# Designing a minibinder against a Flavobacterium WapI family immunity protein

Target sequence: MKLVGNSSTFEMIVLGKSNPHTLNQYDSKWIKIELKIKLNGFLSHQFIELFKDDLIRFYNSINTSLSNFSIPIFLTTDEDAVYLKGTIDINGQVYWEGFNIYPIGNGNKLSFKFETELAQLDTLLIQLKKELKDL

Starting binder sequence: MNEKIEKFLERIEKKEFKNPGIKMRILGLLYAALYEENEEKKKKYISELIKYIKKKGLKELDEEDLEYVKELEEYVS

The two are predicted to dock like this:
């Protein structure tokens, strides 16, 4: 999936399933992600893992926010690798803010903001659905 | 139950967290639970929220916050 703002991009590429070790923690499977964040003057590029359920929740939050703009969009992760919050305004813009920490636990933190057109949310849903289907 | 989730959500929105990732995770799960119409999925999100709070969130929450957590636990039990 990819969000394209003015001079900014946020991209997550699903690379496949990770082997859940002996956690046998139910409900979610780890997936491998290539994360690319390009901002004016900054670049973040790394490989992370997150739960499939984190992406499912992100997908559902987009649909919810499209039905009621007062409800924000959230991408959240269990290991604090990446966070994204989207807010739709009445003028048809989506304001994104977030941060990326690498490595997890005690790494450097990149905080960022960018804007996208509301129409990108429909494309984002299609991209997320396709990526989730292949898992 | 939604009224309790909304009040807890408003409280968390206003609270300062030392770790903003913990705040964002709690808010994301509260929003997911609040707007989920399927009762089983709603309880799943609340259970995940409770588990996360106990794992990483207790240090960020006060006694009044923990009363909301207790009520949510009773709801999903």
């Amino acid at each position: 999936m990819k969000l394209v703002g003015n001079s900014s991009t946020f991209e997550m590429i699903v690379l496949g399933k990770s082997n859940p070790h002996t956690l046998n923690q139910y409900d979610s499977k780890w997936i491998k992600i290539e994360l690319k964040i390009k901002l004016n003057g900054f670049l973040s590029h790394q490989f992370i893992e997150l739960f499939k359920d984190d992406l499912i929740r992100f997908y559902n939050s987009i649909n919810t926010s499209l039905s009621n703009f007062s409800i924000p969009i959230f991408l959240t992760t269990d290991e604090d690798a990446v966070y994204l919050k989207g807010t739709i305004d009445i003028n048809g813009q989506v304001y994104w803010e977030g941060f990326n920490i690498y490595p997890i636990g005690n790494g450097n933190k990149l905080s960022f903001k960018f804007e996208t057109e509301l129409a990108q949310l429909d494309t984002l849903l299609i991209q997320l659905k396709k990526e989730l289907k292949d898992l | 139950m939604n009224e309790k989730i909304e009040k807890f959500l408003e409280r968390i929105e206003k609270k300062e967290f030392k770790n903003p990732g913990i705040k964002m995770r709690i808010l994301g799960l509260l929003y997911a639970a609040l707007y989920e119409e399927n009762e089983e999925k709603k309880k799943k999100y609340i259970s995940e929220l409770i588990k996360y709070i106990k794992k990483k969130g207790l240090k960020e929450l006060d006694e009044e916050d923990l009363e909301y957590v207790k009520e949510l636990e009773e709801y999903v039990s």

Every structure and outcome here comes from computation, with nothing measured in an assay.

## Candidate 1

Is Tyr31Pro in the binder a gain-of-affinity substitution?

No, predicted affinity falls far below that of the starting design, which remains the reference. Tyr31, on binder helix 2, lies against the target's Ile71, Pro72 and Phe74. Proline removes the ring and probably distorts the helix, and no reliable binding arrangement emerges.

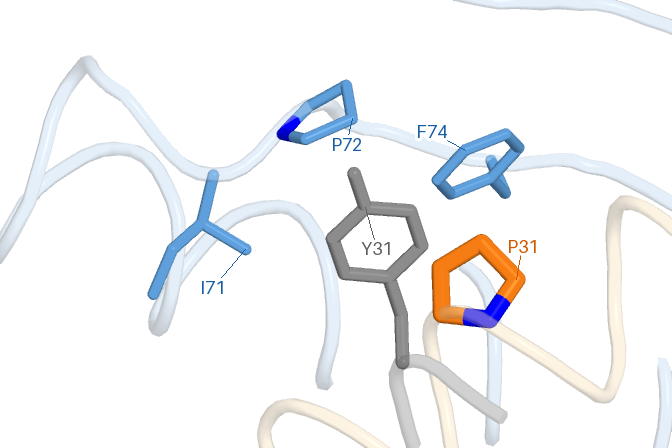
Tyr31Pro, with the old side chain gray, the new one orange, and target Ile71, Pro72 and Phe74 blue. Throughout, dashed lines are the polar contacts of just the one model drawn; the text follows the consensus of the predictions, so the two can differ.

## Candidate 2

What would you expect Leu27Glu to do to the strength of binding?

Probably strengthen it, so this becomes the reference. On helix 2, glutamate rests against target Phe74 as leucine does, while binder Gly21 loses its backbone hydrogen bond to target Tyr83. These contacts do not explain the predicted gain.

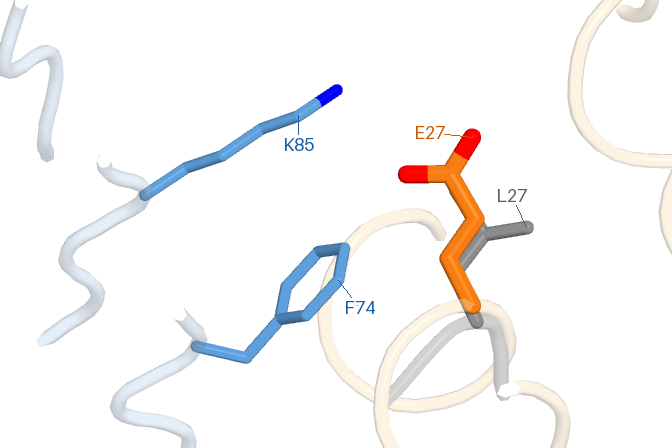
Leu27Glu with target Phe74 and Lys85.

## Candidate 3

What does Asn19Gln/Arg25Pro/Glu27Gln do to the binder's affinity?

It lowers predicted affinity sharply, leaving the binder's placement uncertain. In the reference, binder Arg25 forms a salt bridge with target Asp54, hydrogen-bonds to target Thr76 and lies along that loop through Asp78. Binder loop residue Asn19 grazes target Asp80, and Glu27 meets target Phe74. Proline would erase arginine's bonds and strain helix 2, a plausible cause, though it is not tested alone.

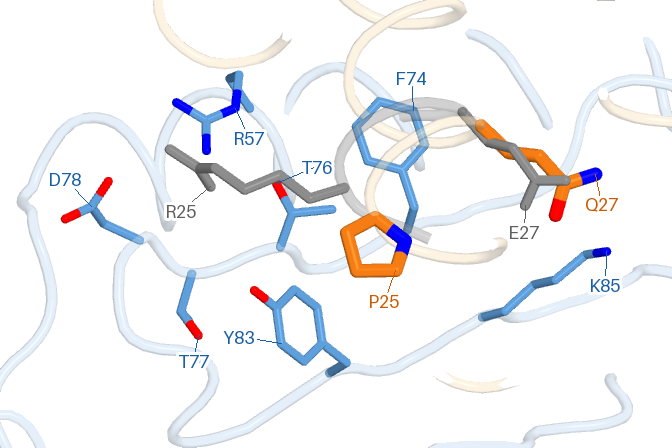
Arg25Pro/Glu27Gln with target residues including Phe74, Thr76, Thr77 and Asp78.

## Candidate 4

Does Gly21Arg/Arg25Tyr/Leu29Ser bring a gain in affinity?

No, computed affinity drops steeply, with no dependable complex. These helix 2 substitutions add bulk where glycine skims target Tyr83 and Phe99, remove the charge paired with target Asp54, and shorten the side chain resting on target Arg57. Any of them could be responsible.

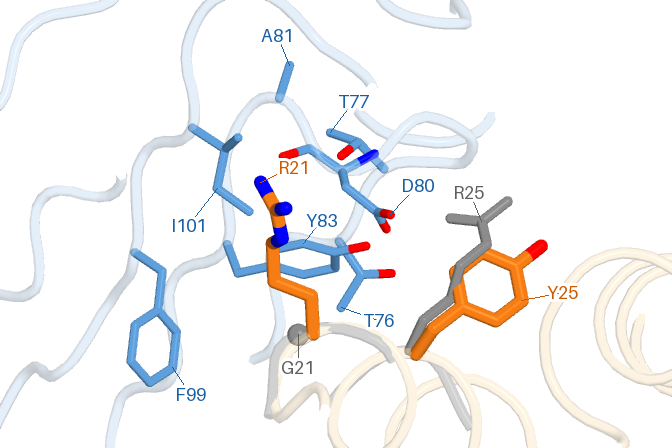
Gly21Arg/Arg25Tyr, overlaid on the reference pose, with target residues including Thr76, Tyr83 and Phe99.

## Candidate 5

How would you expect Pro20Ala/Gly21Ser to affect binding, if at all?

It is expected to weaken binding greatly. On helix 2, Pro20 sits against target Phe99 and Gly21 lightly brushes target Tyr83 and Phe99. With both replaced, the binder cannot be placed reliably. There may be no room for a side chain at position 21, but the two effects cannot be separated.

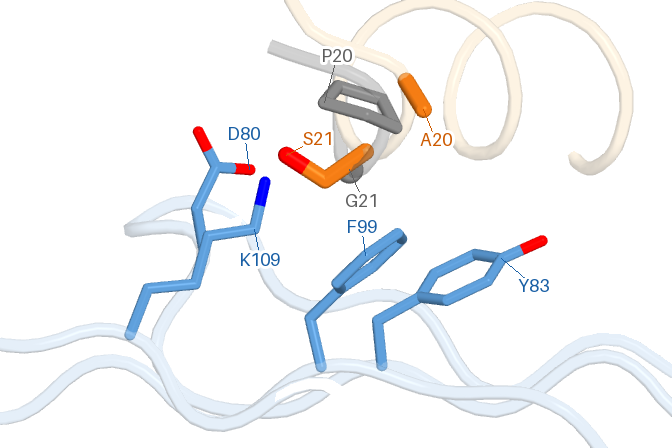
Pro20Ala/Gly21Ser with target Asp80, Tyr83, Phe99 and Lys109.

## Candidate 6

What does Pro20Glu/Lys55Arg do to affinity?

Nothing meaningful: predicted affinity holds steady, and the reference stays. Glutamate takes over proline's contact with target Phe99. On helix 3, arginine retains lysine's positive charge and its salt bridge to target Asp78, consistent with the small difference.

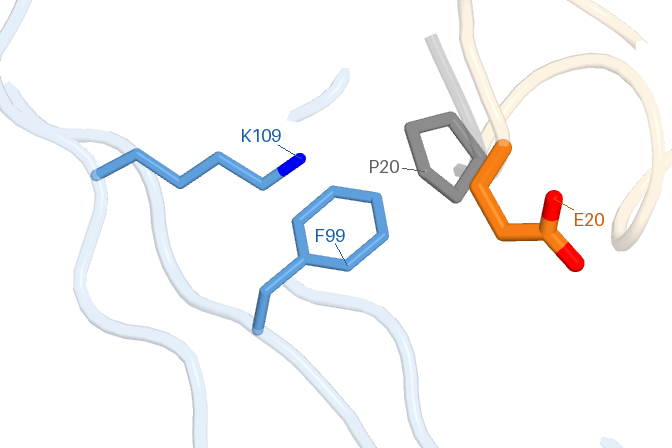
Pro20Glu with target Phe99 and Lys109.

## Candidate 7

Is Lys56Asn a gain-of-affinity substitution?

No, it greatly reduces predicted affinity. In the reference, Lys56 on helix 3 forms a salt bridge with target Asp80. Asparagine is shorter and neutral, and no convincing complex forms with it, suggesting that this acidic target loop favors a long, positive partner.

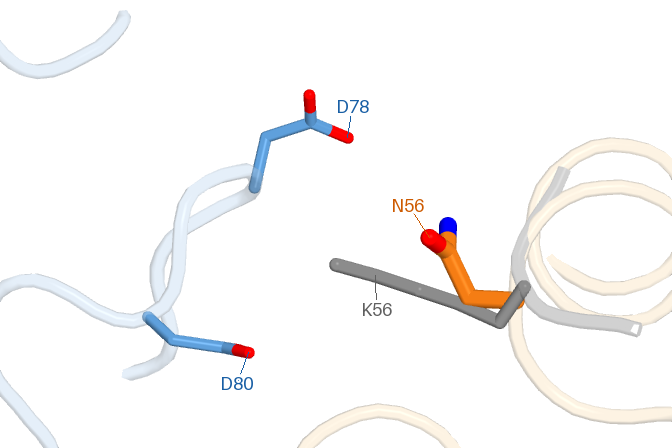
Lys56Asn with target Asp78 and Asp80.

## Candidate 8

What would you expect from Tyr31Ile?

Probably much weaker binding, according to the prediction. Isoleucine still touches target Pro72 and Phe74 but loses tyrosine's contact with target Ile71. Together with the proline result, this suggests that nonpolar character is not enough and that the patch needs the reach of the ring.

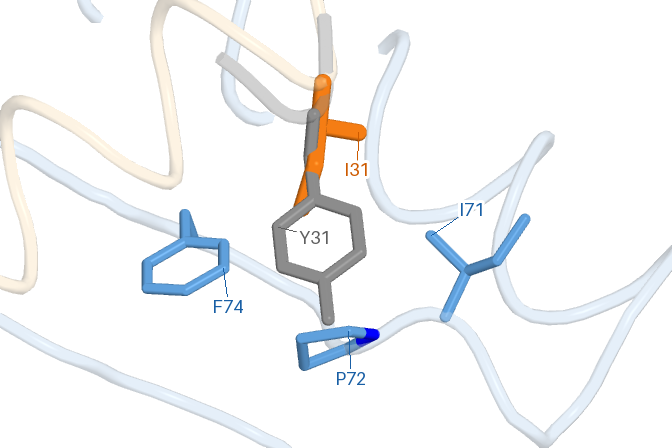
Tyr31Ile with target Ile71, Pro72 and Phe74.

## Candidate 9

What does Ala32Val do to affinity for the target?

It lowers modelled affinity by a wide margin. Ala32 on helix 2 nestles against target Arg57, whereas valine leaves the binder without a settled position. Its branched side chain may crowd a tight spot, and it also suits helices less well than alanine.

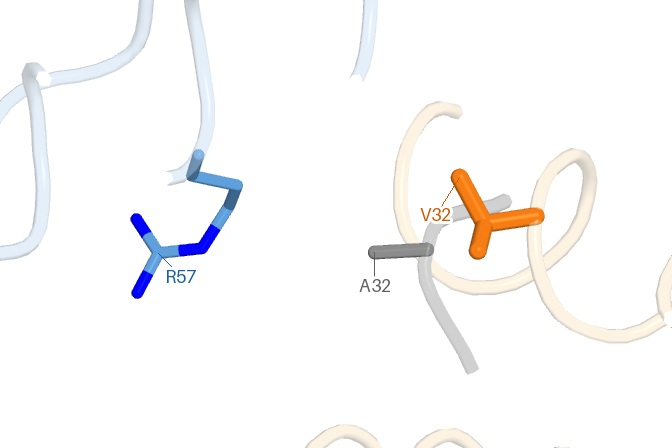
Ala32Val with target Arg57.

## Candidate 10

Does Gly28Met/Lys44Asn improve affinity?

No, predicted affinity is essentially unchanged, and the reference stays. Met28 on helix 2 makes fuller contact with target Phe74, but Asn44 on helix 3 gives up the salt bridge to target Asp53. Binder Arg25 also shifts a hydrogen bond from the backbone of target Thr76 to that of Thr77, and loses its packing against target Thr77 and Asp78. Gains and losses may cancel.

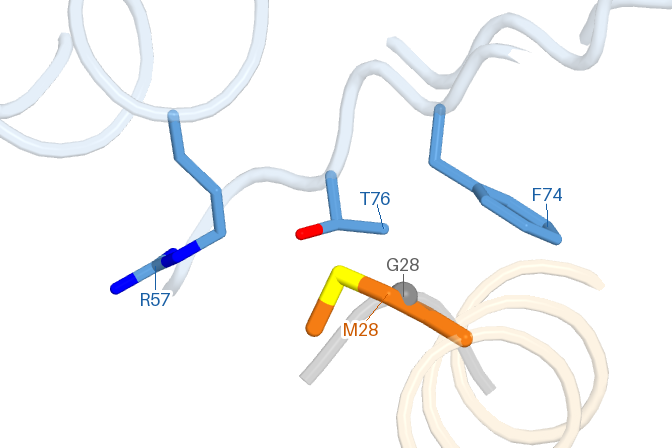
Gly28Met with target Arg57, Phe74 and Thr76.

## Candidate 11

What might Gly28Ala/Lys55Glu do to the strength of binding?

It is predicted to weaken it. Ala28 settles against target Phe74, and binder Asn19 gains a hydrogen bond to target Asp80. However, Glu55 loses the salt bridge to target Asp78, and binder Arg25 loses its bond to the target's Thr76 backbone and its packing on Thr77 and Asp78. Reversing a charge beside an acidic loop may hurt, as may disturbing Arg25.

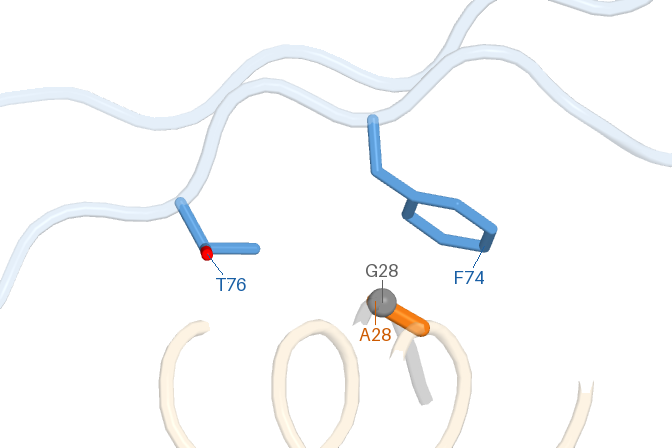
Gly28Ala with target Phe74 and Thr76.

## Candidate 12

What does Pro20Glu/Tyr45Thr do to affinity?

It raises predicted affinity, and both substitutions enter the reference. Glu20 keeps the contact with target Phe99, while Thr45 on helix 3 only grazes target Arg57, against which tyrosine packs. Pro20Glu also appears in the neutral candidate 6, which hints at a role for Tyr45Thr, but neither is tested alone and the contacts offer no explanation.

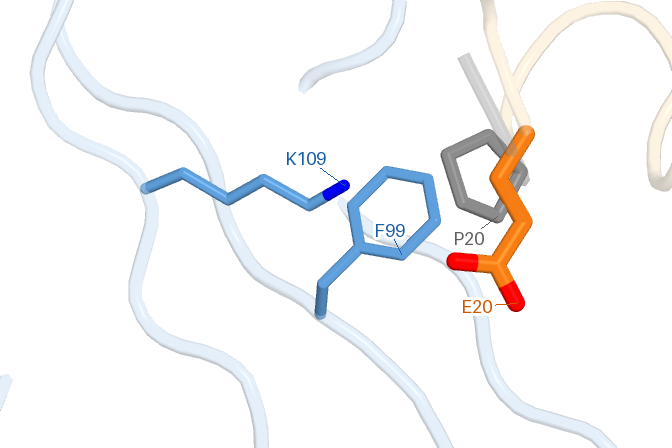
Pro20Glu with target Phe99 and Lys109.

## Candidate 13

Is Glu20Tyr/Glu27Tyr/Lys44Ile a gain-of-affinity combination?

No, computed affinity falls heavily, and the bound arrangement becomes uncertain. Bulky rings replace the glutamates touching target Phe99 and Phe74, and isoleucine cannot keep lysine's salt bridge to target Asp53. Crowding, the lost charge pair or both may be at work.

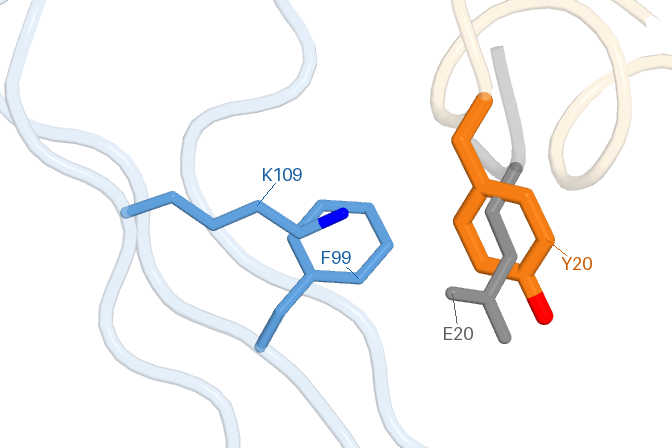
Glu20Tyr with target Phe99 and Lys109.

## Candidate 14

How would you expect Leu29His/Lys44Tyr/Glu48Tyr to change binding?

Much weaker binding is predicted, with no trustworthy complex. In the reference, Leu29 leans on target Arg57, while Lys44 and Glu48 on helix 3 pair with target Asp53 and Arg57, respectively. The tyrosines remove both salt bridges, which may outweigh any relief of repulsion between binder Glu48 and target Asp53 and Asp54. Histidine could also contribute.

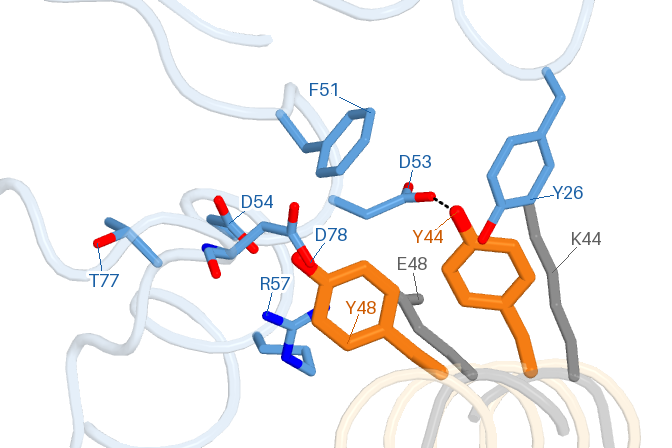
Lys44Tyr/Glu48Tyr with target residues including Asp53, Asp54 and Arg57.

## Candidate 15

What does Arg25Leu/Gly28Leu/Tyr31Arg do to affinity?

It lowers predicted affinity drastically, and the binder finds no clear placement. Leu25 cannot reproduce arginine's salt bridges to target Asp54 and Asp78 or its hydrogen bonds to target Thr76. Leu28 adds bulk near target Phe74 and Thr76, and Arg31 brings charge to tyrosine's nonpolar patch. Their separate costs are unknown.

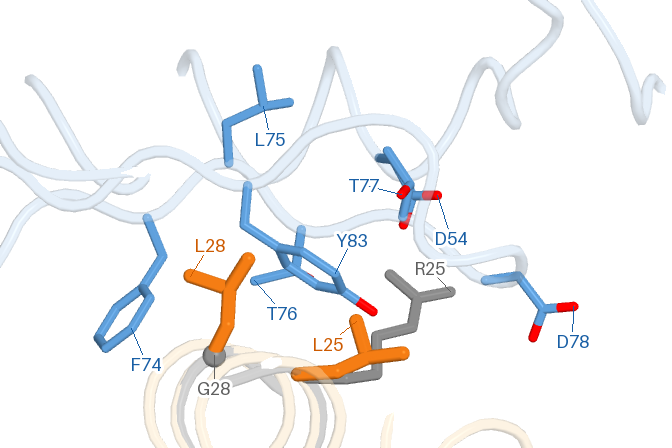
Arg25Leu/Gly28Leu, overlaid on the reference pose, with target residues including Asp54, Phe74, Thr76 and Asp78.

## Candidate 16

Does Glu27Lys/Leu29Val bring a gain in affinity?

No, it sharply reduces modelled affinity and leaves the complex poorly defined. Lysine reverses the charge beside target Phe74, and valine puts a shorter, less helix-friendly residue where leucine meets target Arg57. Either could account for the loss.

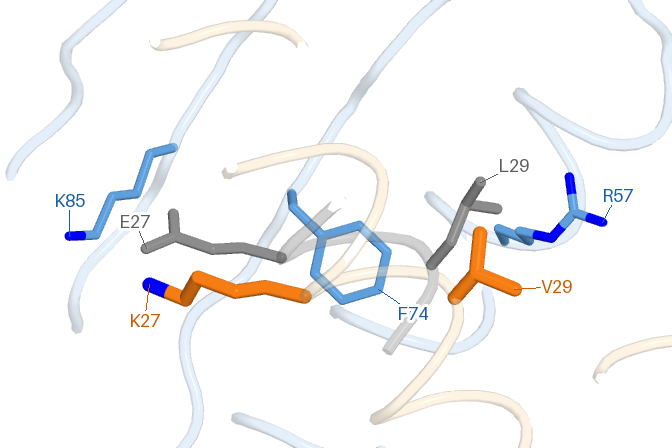
Glu27Lys/Leu29Val with target Arg57, Phe74 and Lys85.

## Candidate 17

What would you expect Arg11Asn/Leu34Lys/Lys55Arg to do to binding?

Probably strengthen it, and all three join the reference. Positions 11 on helix 1 and 34 on helix 2 make no lasting target contact before or after, and Arg55 preserves the salt bridge to target Asp78. The source of the predicted gain is not apparent from these contacts.

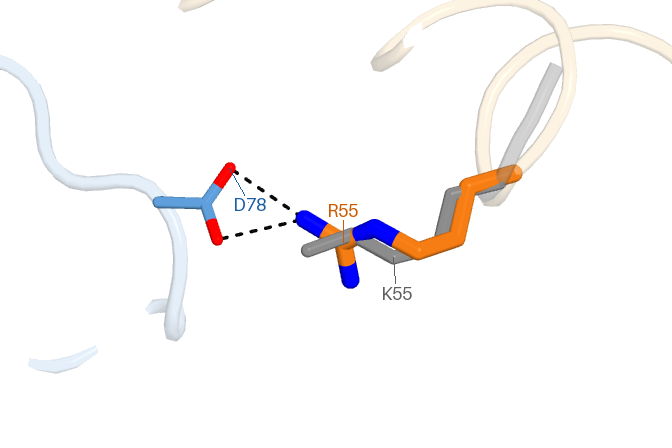
Lys55Arg with target Asp78.

## Candidate 18

What does Ile50Val/Lys51Ser/Gly57Ala do to affinity?

It raises predicted affinity and becomes the reference. None of these helix 3 positions steadily touches the target in either version, and binder Lys56 loses its salt bridge to target Asp80, so contacts do not account for the gain. Alanine might steady the helix better than glycine, but that is untested.

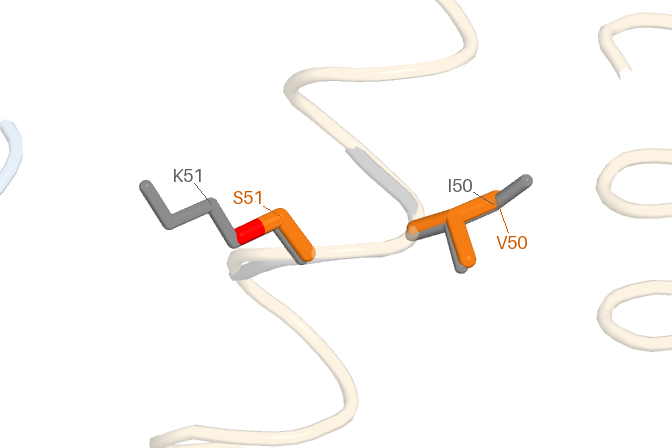
Ile50Val/Lys51Ser, with no target residue near enough to draw.

## The final design and what the target favors

Candidate 18 is the best overall, with predicted binding far stronger than at the start. It carries Arg11Asn/Pro20Glu/Leu27Glu/Leu34Lys/Tyr45Thr/Ile50Val/Lys51Ser/Lys55Arg/Gly57Ala.

Final binder sequence: MNEKIEKFLENIEKKEFKNEGIKMRIEGLLYAAKYEENEEKKKKTISELVSYIKRKALKELDEEDLEYVKELEEYVS

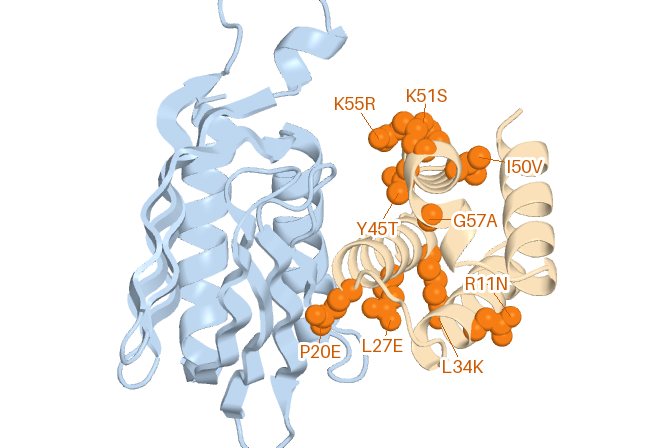
The final complex, with the target pale blue, the binder pale orange and side chains that differ from the start as orange spheres.

On binder helix 2, the predictions favor Arg25 for target Asp54 and the Thr76 to Asp78 loop, Tyr31 across target Ile71, Pro72 and Phe74, and a small Ala32 against target Arg57. They prefer glutamate to leucine at binder position 27 and accept proline or glutamate at 20. Binder Gly21 and Leu29 seem worth keeping, though they are only changed in combinations. Binder Met24 rests on target Tyr83, and binder Tyr35 on target Thr64 and Ile71, but neither is varied.

On helix 3, they favor positive side chains facing the target's acidic loop: lysine or arginine at 55, and lysine at 56, which ends up hydrogen-bonded to the backbone of target Asp78. Binder Lys44 and Glu48 complement target Asp53 and Arg57, although one candidate loses Lys44 at no net cost.

The predictions argue against proline in the middle of helix 2, a smaller residue at 31, added bulk at 21 or 32, and loss of positive charge at 25, 55 or 56, with the most direct evidence at 31, 32 and 56.